# Mutations in a minibinder against a Helicobacter periplasmic protein

The target was a periplasmic protein from Helicobacter, possibly a single domain of it: MNKFLLFLSCVGMLLSNDWNFDQEFLLKKDEVVSGRVMTSGGEKALSLRWTLFKKDGLVLLLKYDHFPHQFILYKDLSRDRYILNLDQSGDKNHLVLQFRGFEDRRAKIWLGVQGNVDFVLN

The starting binder had 94 residues: LREKGIKLIQAAASGDEEKIQAAKADLVALRGEQHAEFLDEFIEQQLAYRANFKEAAEAKYGAGNKEATQRFIEQQYANNLPQLLDFLLDRLQS

Backbone model:
């Protein structure tokens, strides 16, 4: 295989990297999104809700594989995302949450899952 | 203000109601009664978070190991302290 065709193949793989799951949610305070992450190590529960929105900061509670996470997202580009590693073996299996806006008492939160895993809503 | 905010977060991590109310009172005295409702909401949220970490710790260390459970909880709060403090102070100073 010539080097030019190999280079184009590698670039194509990077550009074709897609989300296995992606959905935007409009959530009221304490409204739970729950699902299951299907990993090589088994099925792992995930749940997410936000509990407080003040001064443009959205406080989220996420539980994954029985471990709780608390973090605060702001709408500005440098602080609007949280990235969670989904297992220890792959380092490429990620869940991403993005805070996209707040209106009418609801937070607009995008959830994406990438890697050699799947996510199924409950 | 910052020192008193840290005191509140640490009190929440301890789960000690007397320490929590004392830390809240100090912040109200400094910033005013108009912040009392927000501080109640913040405390409620932090106690829910603490409950989640208590559950995780008990699953890991056993329900009878209160010392390991509390050490685990306090470690998680220490890890989150800068973010929590910024959130708290932004609201109290607005």
């Amino acid at each position: 295989m010539n080097k030019f065709l190999l280079f184009l193949s590698c670039v194509g793989m990077l550009l074709s990297n897609d989300w296995n799951f992606d959905q935007e949610f409009l959530l009221k305070k304490d409204e739970v999104v729950s699902g299951r992450v299907m990993t090589s190590g088994g099925e792992k529960a995930l749940s997410l809700r936000w509990t407080l929105f003040k001064k443009d900061g959205l406080v989220l509670l996420l539980k994954y594989d029985h471990f709780p996470h608390q973090f605060i997202l702001y709408k500005d580009l440098s602080r609007d995302r949280y990235i969670l590693n989904l297992d220890q073996s792959g380092d490429k299996n990620h869940l991403v949450l993005q805070f996209r806006g707040f209106e009418d008492r609801r937070a607009k939160i995008w959830l994406g899952v990438q890697g050699n895993v799947d996510f199924v809503l409950n | 203000l910052r020192e008193k905010g840290i005191k509140l977060i640490q009190a929440a991590a301890s789960g000690d109601e007397e320490k929590i109310q004392a830390a809240k009172a100090d912040l109200v005295a400094l910033r005013g009664e108009q912040h009392a409702e927000f501080l109640d909401e913040f405390i409620e949220q932090q106690l829910a978070y603490r409950a989640n970490f208590k559950e995780a710790a008990e699953a890991k260390y056993g329900a009878g190991n209160k010392e390991a459970t509390q050490r685990f909880i306090e470690q998680q709060y220490a890890n989150n302290l800068p973010q929590l403090l910024d959130f708290l102070l932004d609201r109290l100073q607005s």

All structures and effects on binding described here are computed predictions, not measurements.

## F87I

The first candidate put isoleucine in place of F87, on the binder's fourth helix, whose ring lay against target residues L52, K54, G57, V59 and I72. In silico, F87I lowered affinity sharply relative to the starting design, which remained the baseline, meaning the best design so far. The candidate could not be placed on the target with confidence. A shorter, branched side chain probably could not cover the same surface.

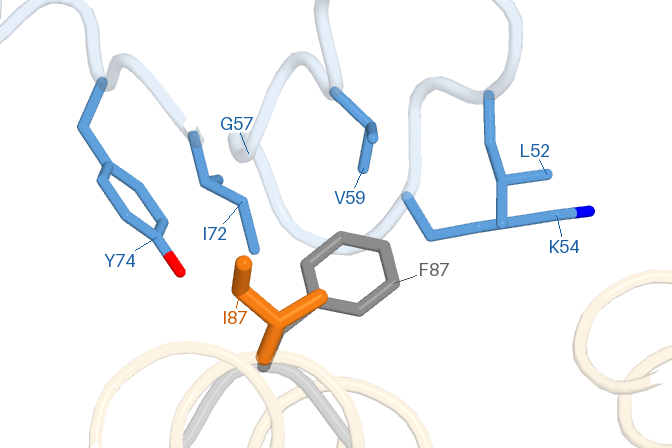
F87I laid onto the earlier design's pose, with the old side chain gray, the new one orange, and target L52, K54, G57, V59, I72 and Y74 blue. In every panel, a dashed line is a polar contact in that particular model; the discussion ignores those that don't recur across predictions.

## F38Y

F38, on the binder's third helix, rested against target K54. Consider F38Y, which added a hydroxyl to the ring and was predicted to worsen binding. No reliable pose emerged, so a cost for burying that polar group is only a guess.

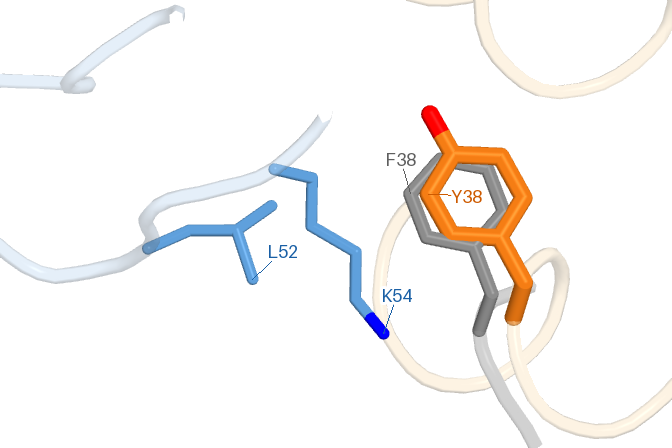
F38Y beside target L52 and K54.

## Y49R

Y49R replaced a third-helix tyrosine that touched target L61 and Q70. In this candidate, the binder's predicted hold on the target was far weaker. Its placement was uncertain, but flexible, charged arginine was plausibly a poor substitute for a ring beside a leucine.

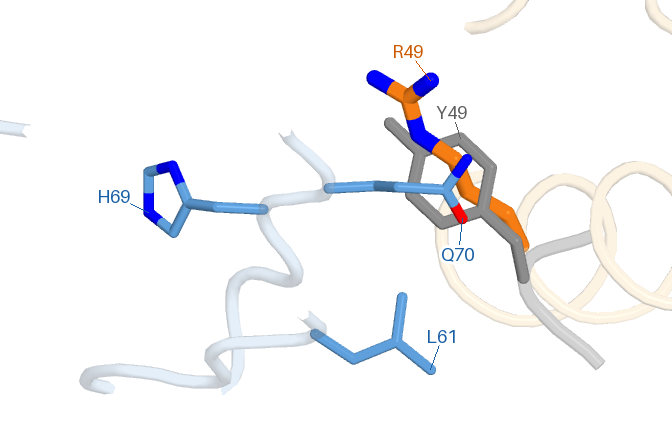
Y49R with target L61, H69 and Q70.

## F53I and F87V

This candidate paired F53I, at a third-helix ring touching target F67 and P68, with F87V, facing the target's L52, V59 and I72 patch. Its computed binding was weaker than the baseline's. There was no dependable pose, and the loss could not be assigned to either mutation.

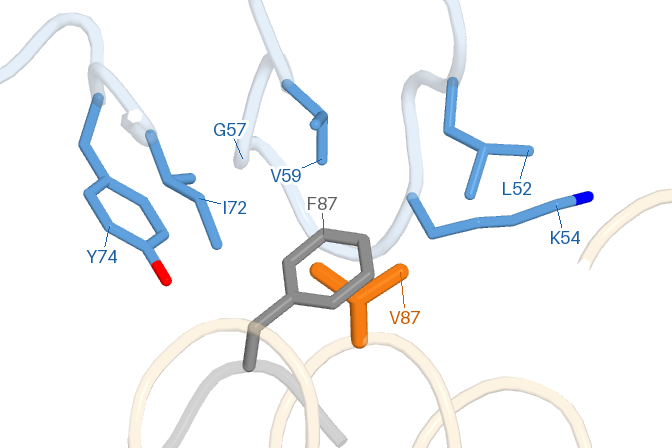
F87V among target L52, K54, G57, V59, I72 and Y74.

## Q45S

Q45S shortened a third-helix glutamine that lay against target T51 and hydrogen-bonded to target Q70. The predicted outcome was a large gain, and this candidate became the baseline.

The serine hydrogen-bonded to target T51 and sat against both T51 and L52, while binder E44 gained a salt bridge to target K29. A small polar residue may have fitted this target strand more closely, with its hydroxyl finding a nearby partner.

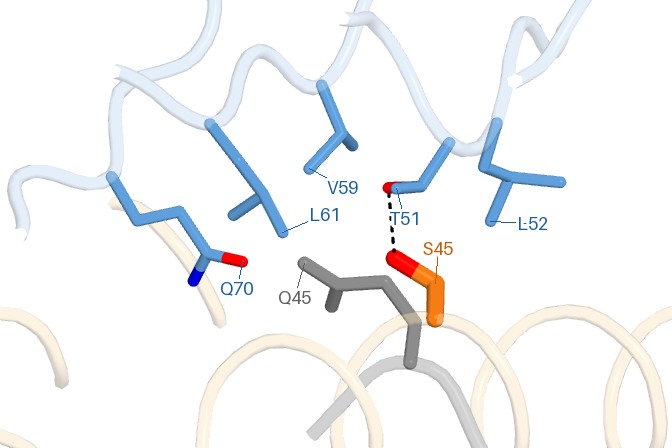
Q45S with target T51, L52, V59, L61 and Q70.

## F87W

F87W enlarged the binder ring that covered target L52, K54, G57, V59 and I72. The candidate was predicted to bind far worse. Tryptophan added a hydrogen bond to the backbone of target K54 but lost G57, and binder Q83 came away from target F71. The larger ring probably fitted poorly, at a cost the new bond could not repay.

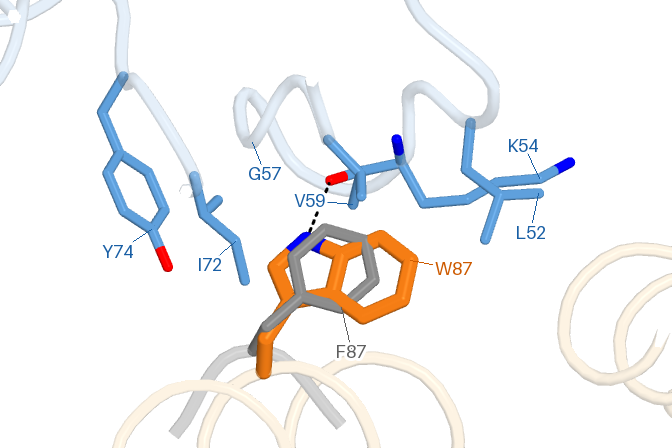
F87W against target L52, K54, G57, V59, I72 and Y74.

## L84V

L84V trimmed a fourth-helix leucine that only grazed target Q70 and I72. In silico, affinity was about the same, and the mutation was not kept. Valine grazed the same residues, suggesting that this position contributed little directly.

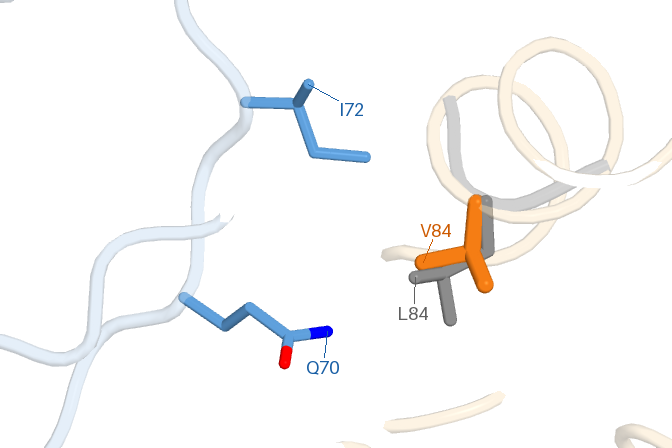
L84V near target Q70 and I72.

## A56Y

A56, on the binder's third helix, touched target P68. Consider A56Y, which exchanged a methyl group for a large aromatic side chain and improved predicted binding. It was carried forward with Q45S.

Tyrosine reached target H66 and F67 as well as P68, and binder Y49 gained contact with target H69. The ring likely covered surface that alanine had been too short to reach.

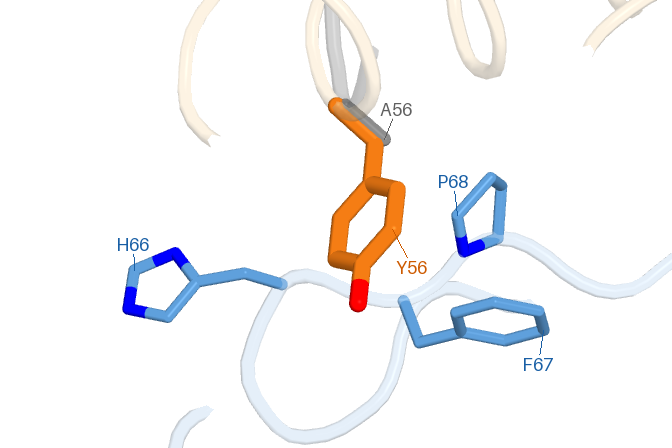
A56Y with target H66, F67 and P68.

## E44Q and Q46L

On the third helix, E44Q neutralized the partner of target K29, and Q46L replaced a glutamine hydrogen-bonded to target Q70. In this candidate, the binder's modelled hold was weaker. Q44 made no consistent contact with the target, and L46 merely brushed target Q70. Losing either polar interaction could explain the result, but neither mutation was tried alone.

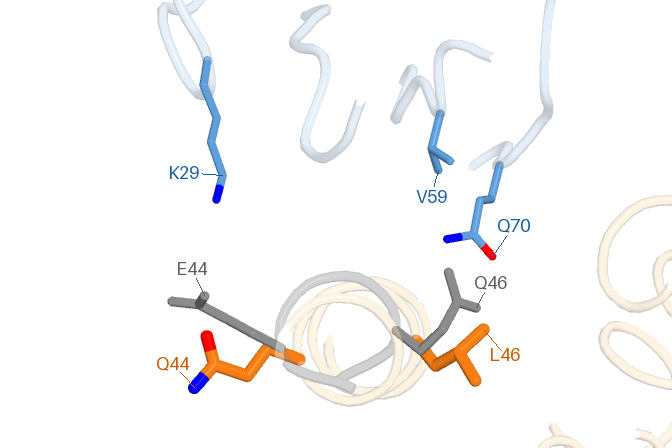
Q46L and E44Q with target K29, V59 and Q70.

## F87D

F87D put a short, acidic side chain where the binder's ring had covered the patch around target L52, V59 and I72. Predicted binding was far weaker than the baseline's. Aspartate kept only target I72. Some contacts appeared elsewhere, but binder E41 lost its salt bridge to target K54, and binder F72 and Q83 parted from target F67 and F71, respectively. A charge probably suited this largely nonpolar patch badly, even with a lysine nearby.

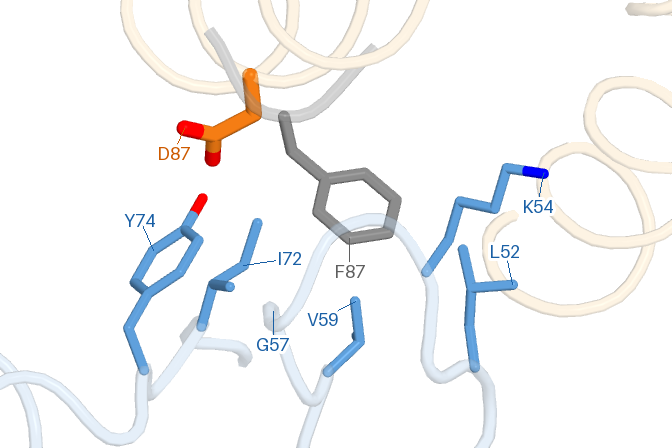
F87D facing target L52, K54, G57, V59, I72 and Y74.

## Y49F

Y49F removed the hydroxyl from a binder tyrosine that now touched target L61, H69 and Q70 and hydrogen-bonded to the Q70 backbone. The computed outcome was a wash, so tyrosine stayed. Phenylalanine lost that bond, kept the packing and added target P68, while binder N52 gained a hydrogen bond to target K63. Alongside Y49R, this suggested that the ring mattered more than its hydroxyl.

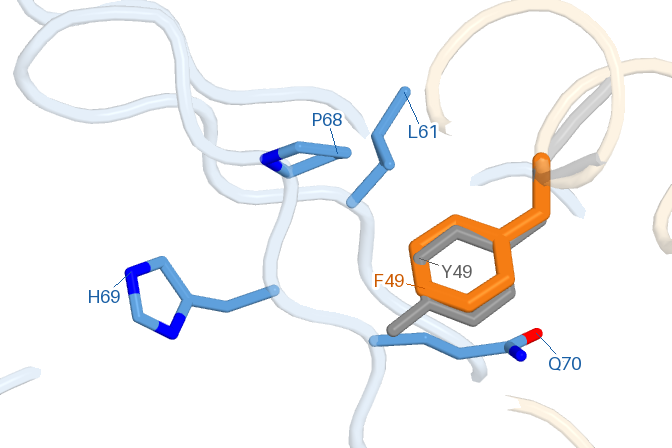
Y49F with target L61, P68, H69 and Q70.

## Q83Y and F87M

Q83Y replaced a fourth-helix glutamine that lay against target F71 and I72 and hydrogen-bonded to the I72 backbone. With it came F87M, swapping the nearby binder ring for a flexible chain. The candidate was predicted to bind far worse.

Tyrosine scarcely reached target I72, while methionine kept target L52, V59 and I72 but lost K54 and G57. Earlier results cast suspicion on F87M, though this pair alone could not settle the matter.

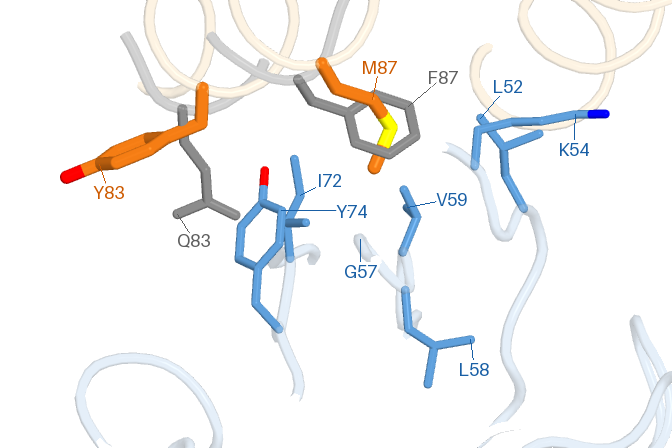
F87M and Q83Y with target L52, K54, G57, L58, V59, I72 and Y74.

## R91V

R91V replaced an arginine near the end of the fourth helix that leaned on target K54. In silico, it raised affinity, and it joined the baseline.

Valine still touched target K54, and binder D90 gained contact with target K55. Removing a positive charge beside these lysines may have eased repulsion. The gain came even though binder E41 lost its salt bridge to target K54 and binder Y49 lost contact with target H69.

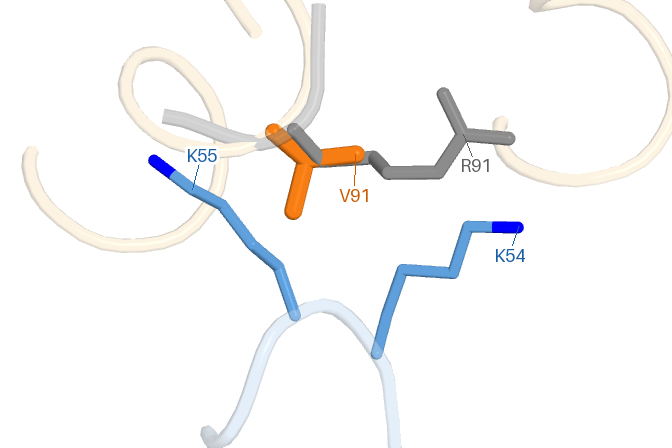
R91V beside target K54 and K55.

## Q83Y

Binder Q83 still met target F71 and I72, including the I72 backbone. Consider Q83Y alone, which left predicted binding about where it was and was not adopted. Tyrosine only skimmed target I72, binder N80 lost its hydrogen bonds to target Q70, and binder Y49 regained target H69.

The contacts did not readily explain why so little changed. Although the baseline had moved on, the result pointed to F87M as the likely source of the earlier pair's loss.

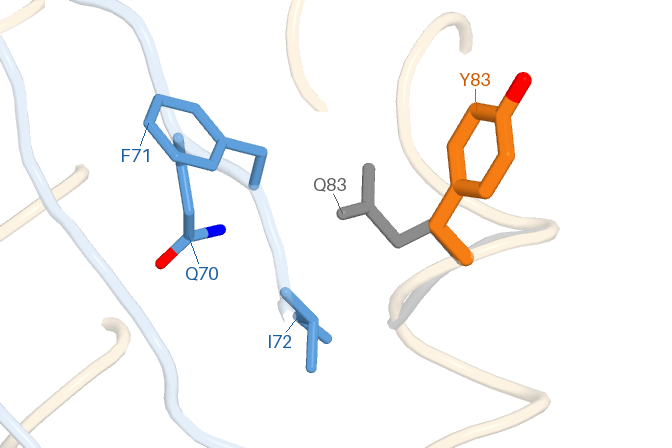
Q83Y with target Q70, F71 and I72.

## N80Q

N80Q lengthened a fourth-helix asparagine that hydrogen-bonded to the side chain and backbone of target Q70. The binder's predicted hold was essentially unchanged, and asparagine stayed. Glutamine kept those bonds and added packing on the same residue, so either amide seemed able to serve.

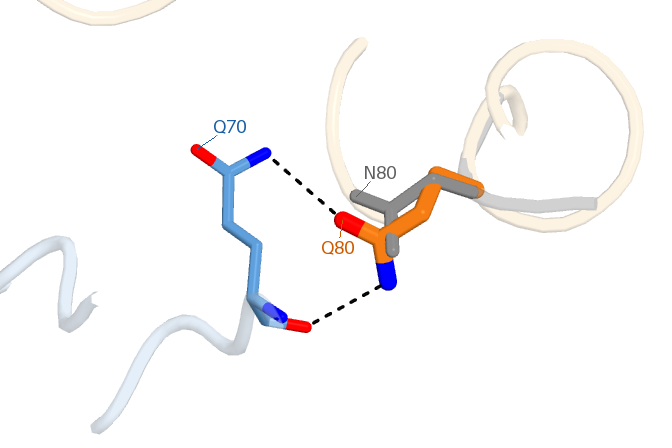
N80Q beside target Q70.

## Y56L

Y56L put leucine in place of the binder tyrosine spanning target H66, F67 and P68. Modelled binding was on par with that of the baseline, which was retained. Leucine touched only target F67, and binder F72 lost its contact there. Nonpolar bulk may have been enough, though the thinner contacts did not explain the tie.

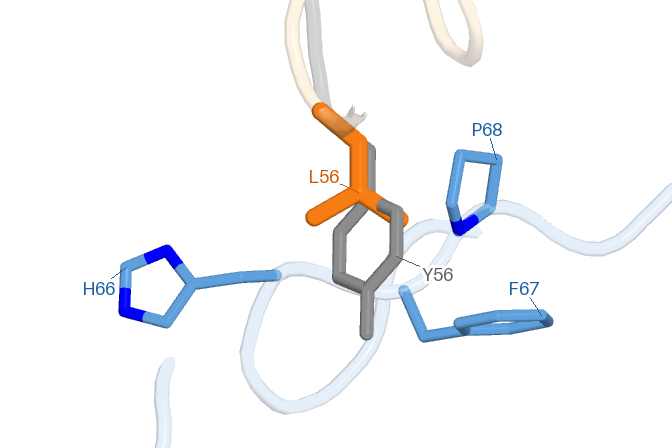
Y56L with target H66, F67 and P68.

## E41V

E41V replaced a third-helix glutamate that now simply rested on target L52. Against the baseline, the predicted outcome was a wash, and glutamate stayed. Valine also rested on target L52, as did binder F38 in this candidate. With its salt bridge already gone, the charge was apparently dispensable.

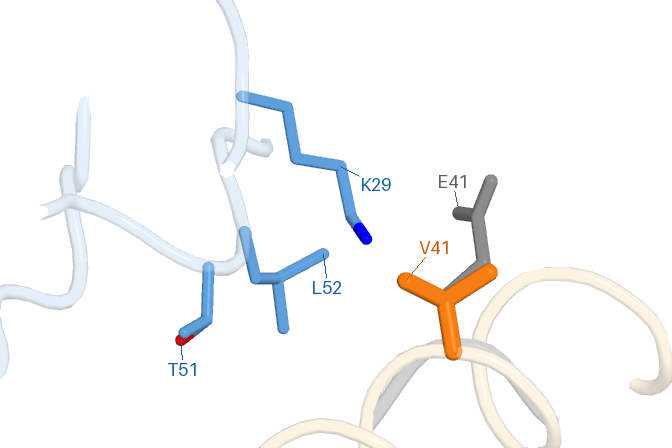
E41V near target K29, T51 and L52.

## F53L and L84V

F53L replaced the binder ring touching target F67 and P68, while L84V again shortened the residue grazing target Q70 and I72. The candidate was predicted to bind better, and both mutations entered the baseline.

Leucine kept only target P68, and valine's contacts remained marginal. Because L84V alone had been neutral on an earlier baseline, F53L was the likelier contributor, though a joint effect remained possible. The contacts did not account for the gain.

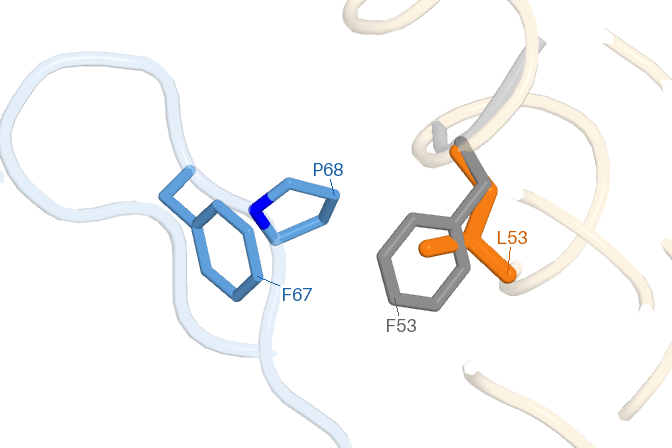
F53L beside target F67 and P68.

## L53V and Y56W

L53V shortened the binder leucine on target P68, and Y56W enlarged the ring on target H66, F67 and P68. In silico, the pair left affinity about the same and was not kept. Both positions retained their partners. Binder Y49 replaced N52 against target P68, and binder N80 lost its bond to the target's Q70 backbone. This region may tolerate varied nonpolar shapes, or opposing effects may have cancelled.

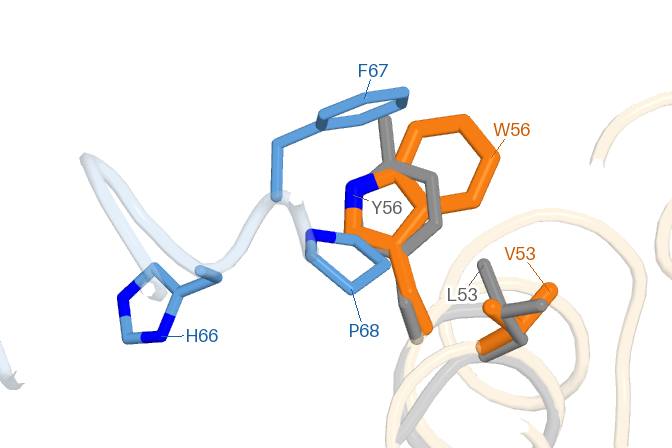
Y56W and L53V with target H66, F67 and P68.

## The final design and what the target wants

The best design carried Q45S, F53L, A56Y, L84V and R91V. It had a confidently modelled interface and was predicted to bind far better than the start.

Final sequence: LREKGIKLIQAAASGDEEKIQAAKADLVALRGEQHAEFLDEFIESQLAYRANLKEYAEAKYGAGNKEATQRFIEQQYANNLPQVLDFLLDVLQS

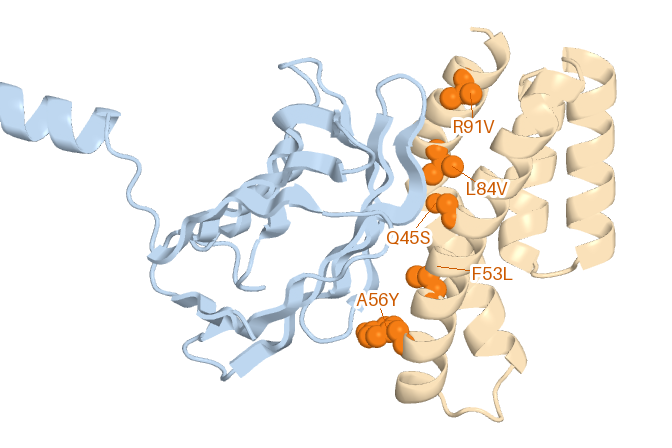
The whole final complex, with the target pale blue, the binder pale orange, and side chains that differ from the start as orange spheres.

The predictions favor a binder whose third and fourth helices lie against the target's strands and adjoining loops. Their clearest preference is phenylalanine at binder position 87, covering target L52, K54, G57, V59 and I72. Every candidate that replaced it fared worse, whether the substitute was branched, flexible, larger or charged, although valine and methionine were tried only in pairs.

Along the third helix, they favor a small hydrogen-bonding residue, serine, at 45 against target T51, and tyrosine or phenylalanine at 49 against target L61 and Q70. Near target F67 and P68, they favor a bulky side chain such as tyrosine or leucine at 56, and probably leucine over phenylalanine at 53. On the fourth helix, uncharged valine is preferred to arginine at 91, beside target K54 and K55. Binder positions 41, 80, 83 and 84 tolerated the single mutations tried.

Besides any replacement of binder F87 tried here, the predictions argue against arginine at 49, tyrosine at 38, and giving up both the E44 salt bridge to target K29 and the Q46 hydrogen bond to target Q70.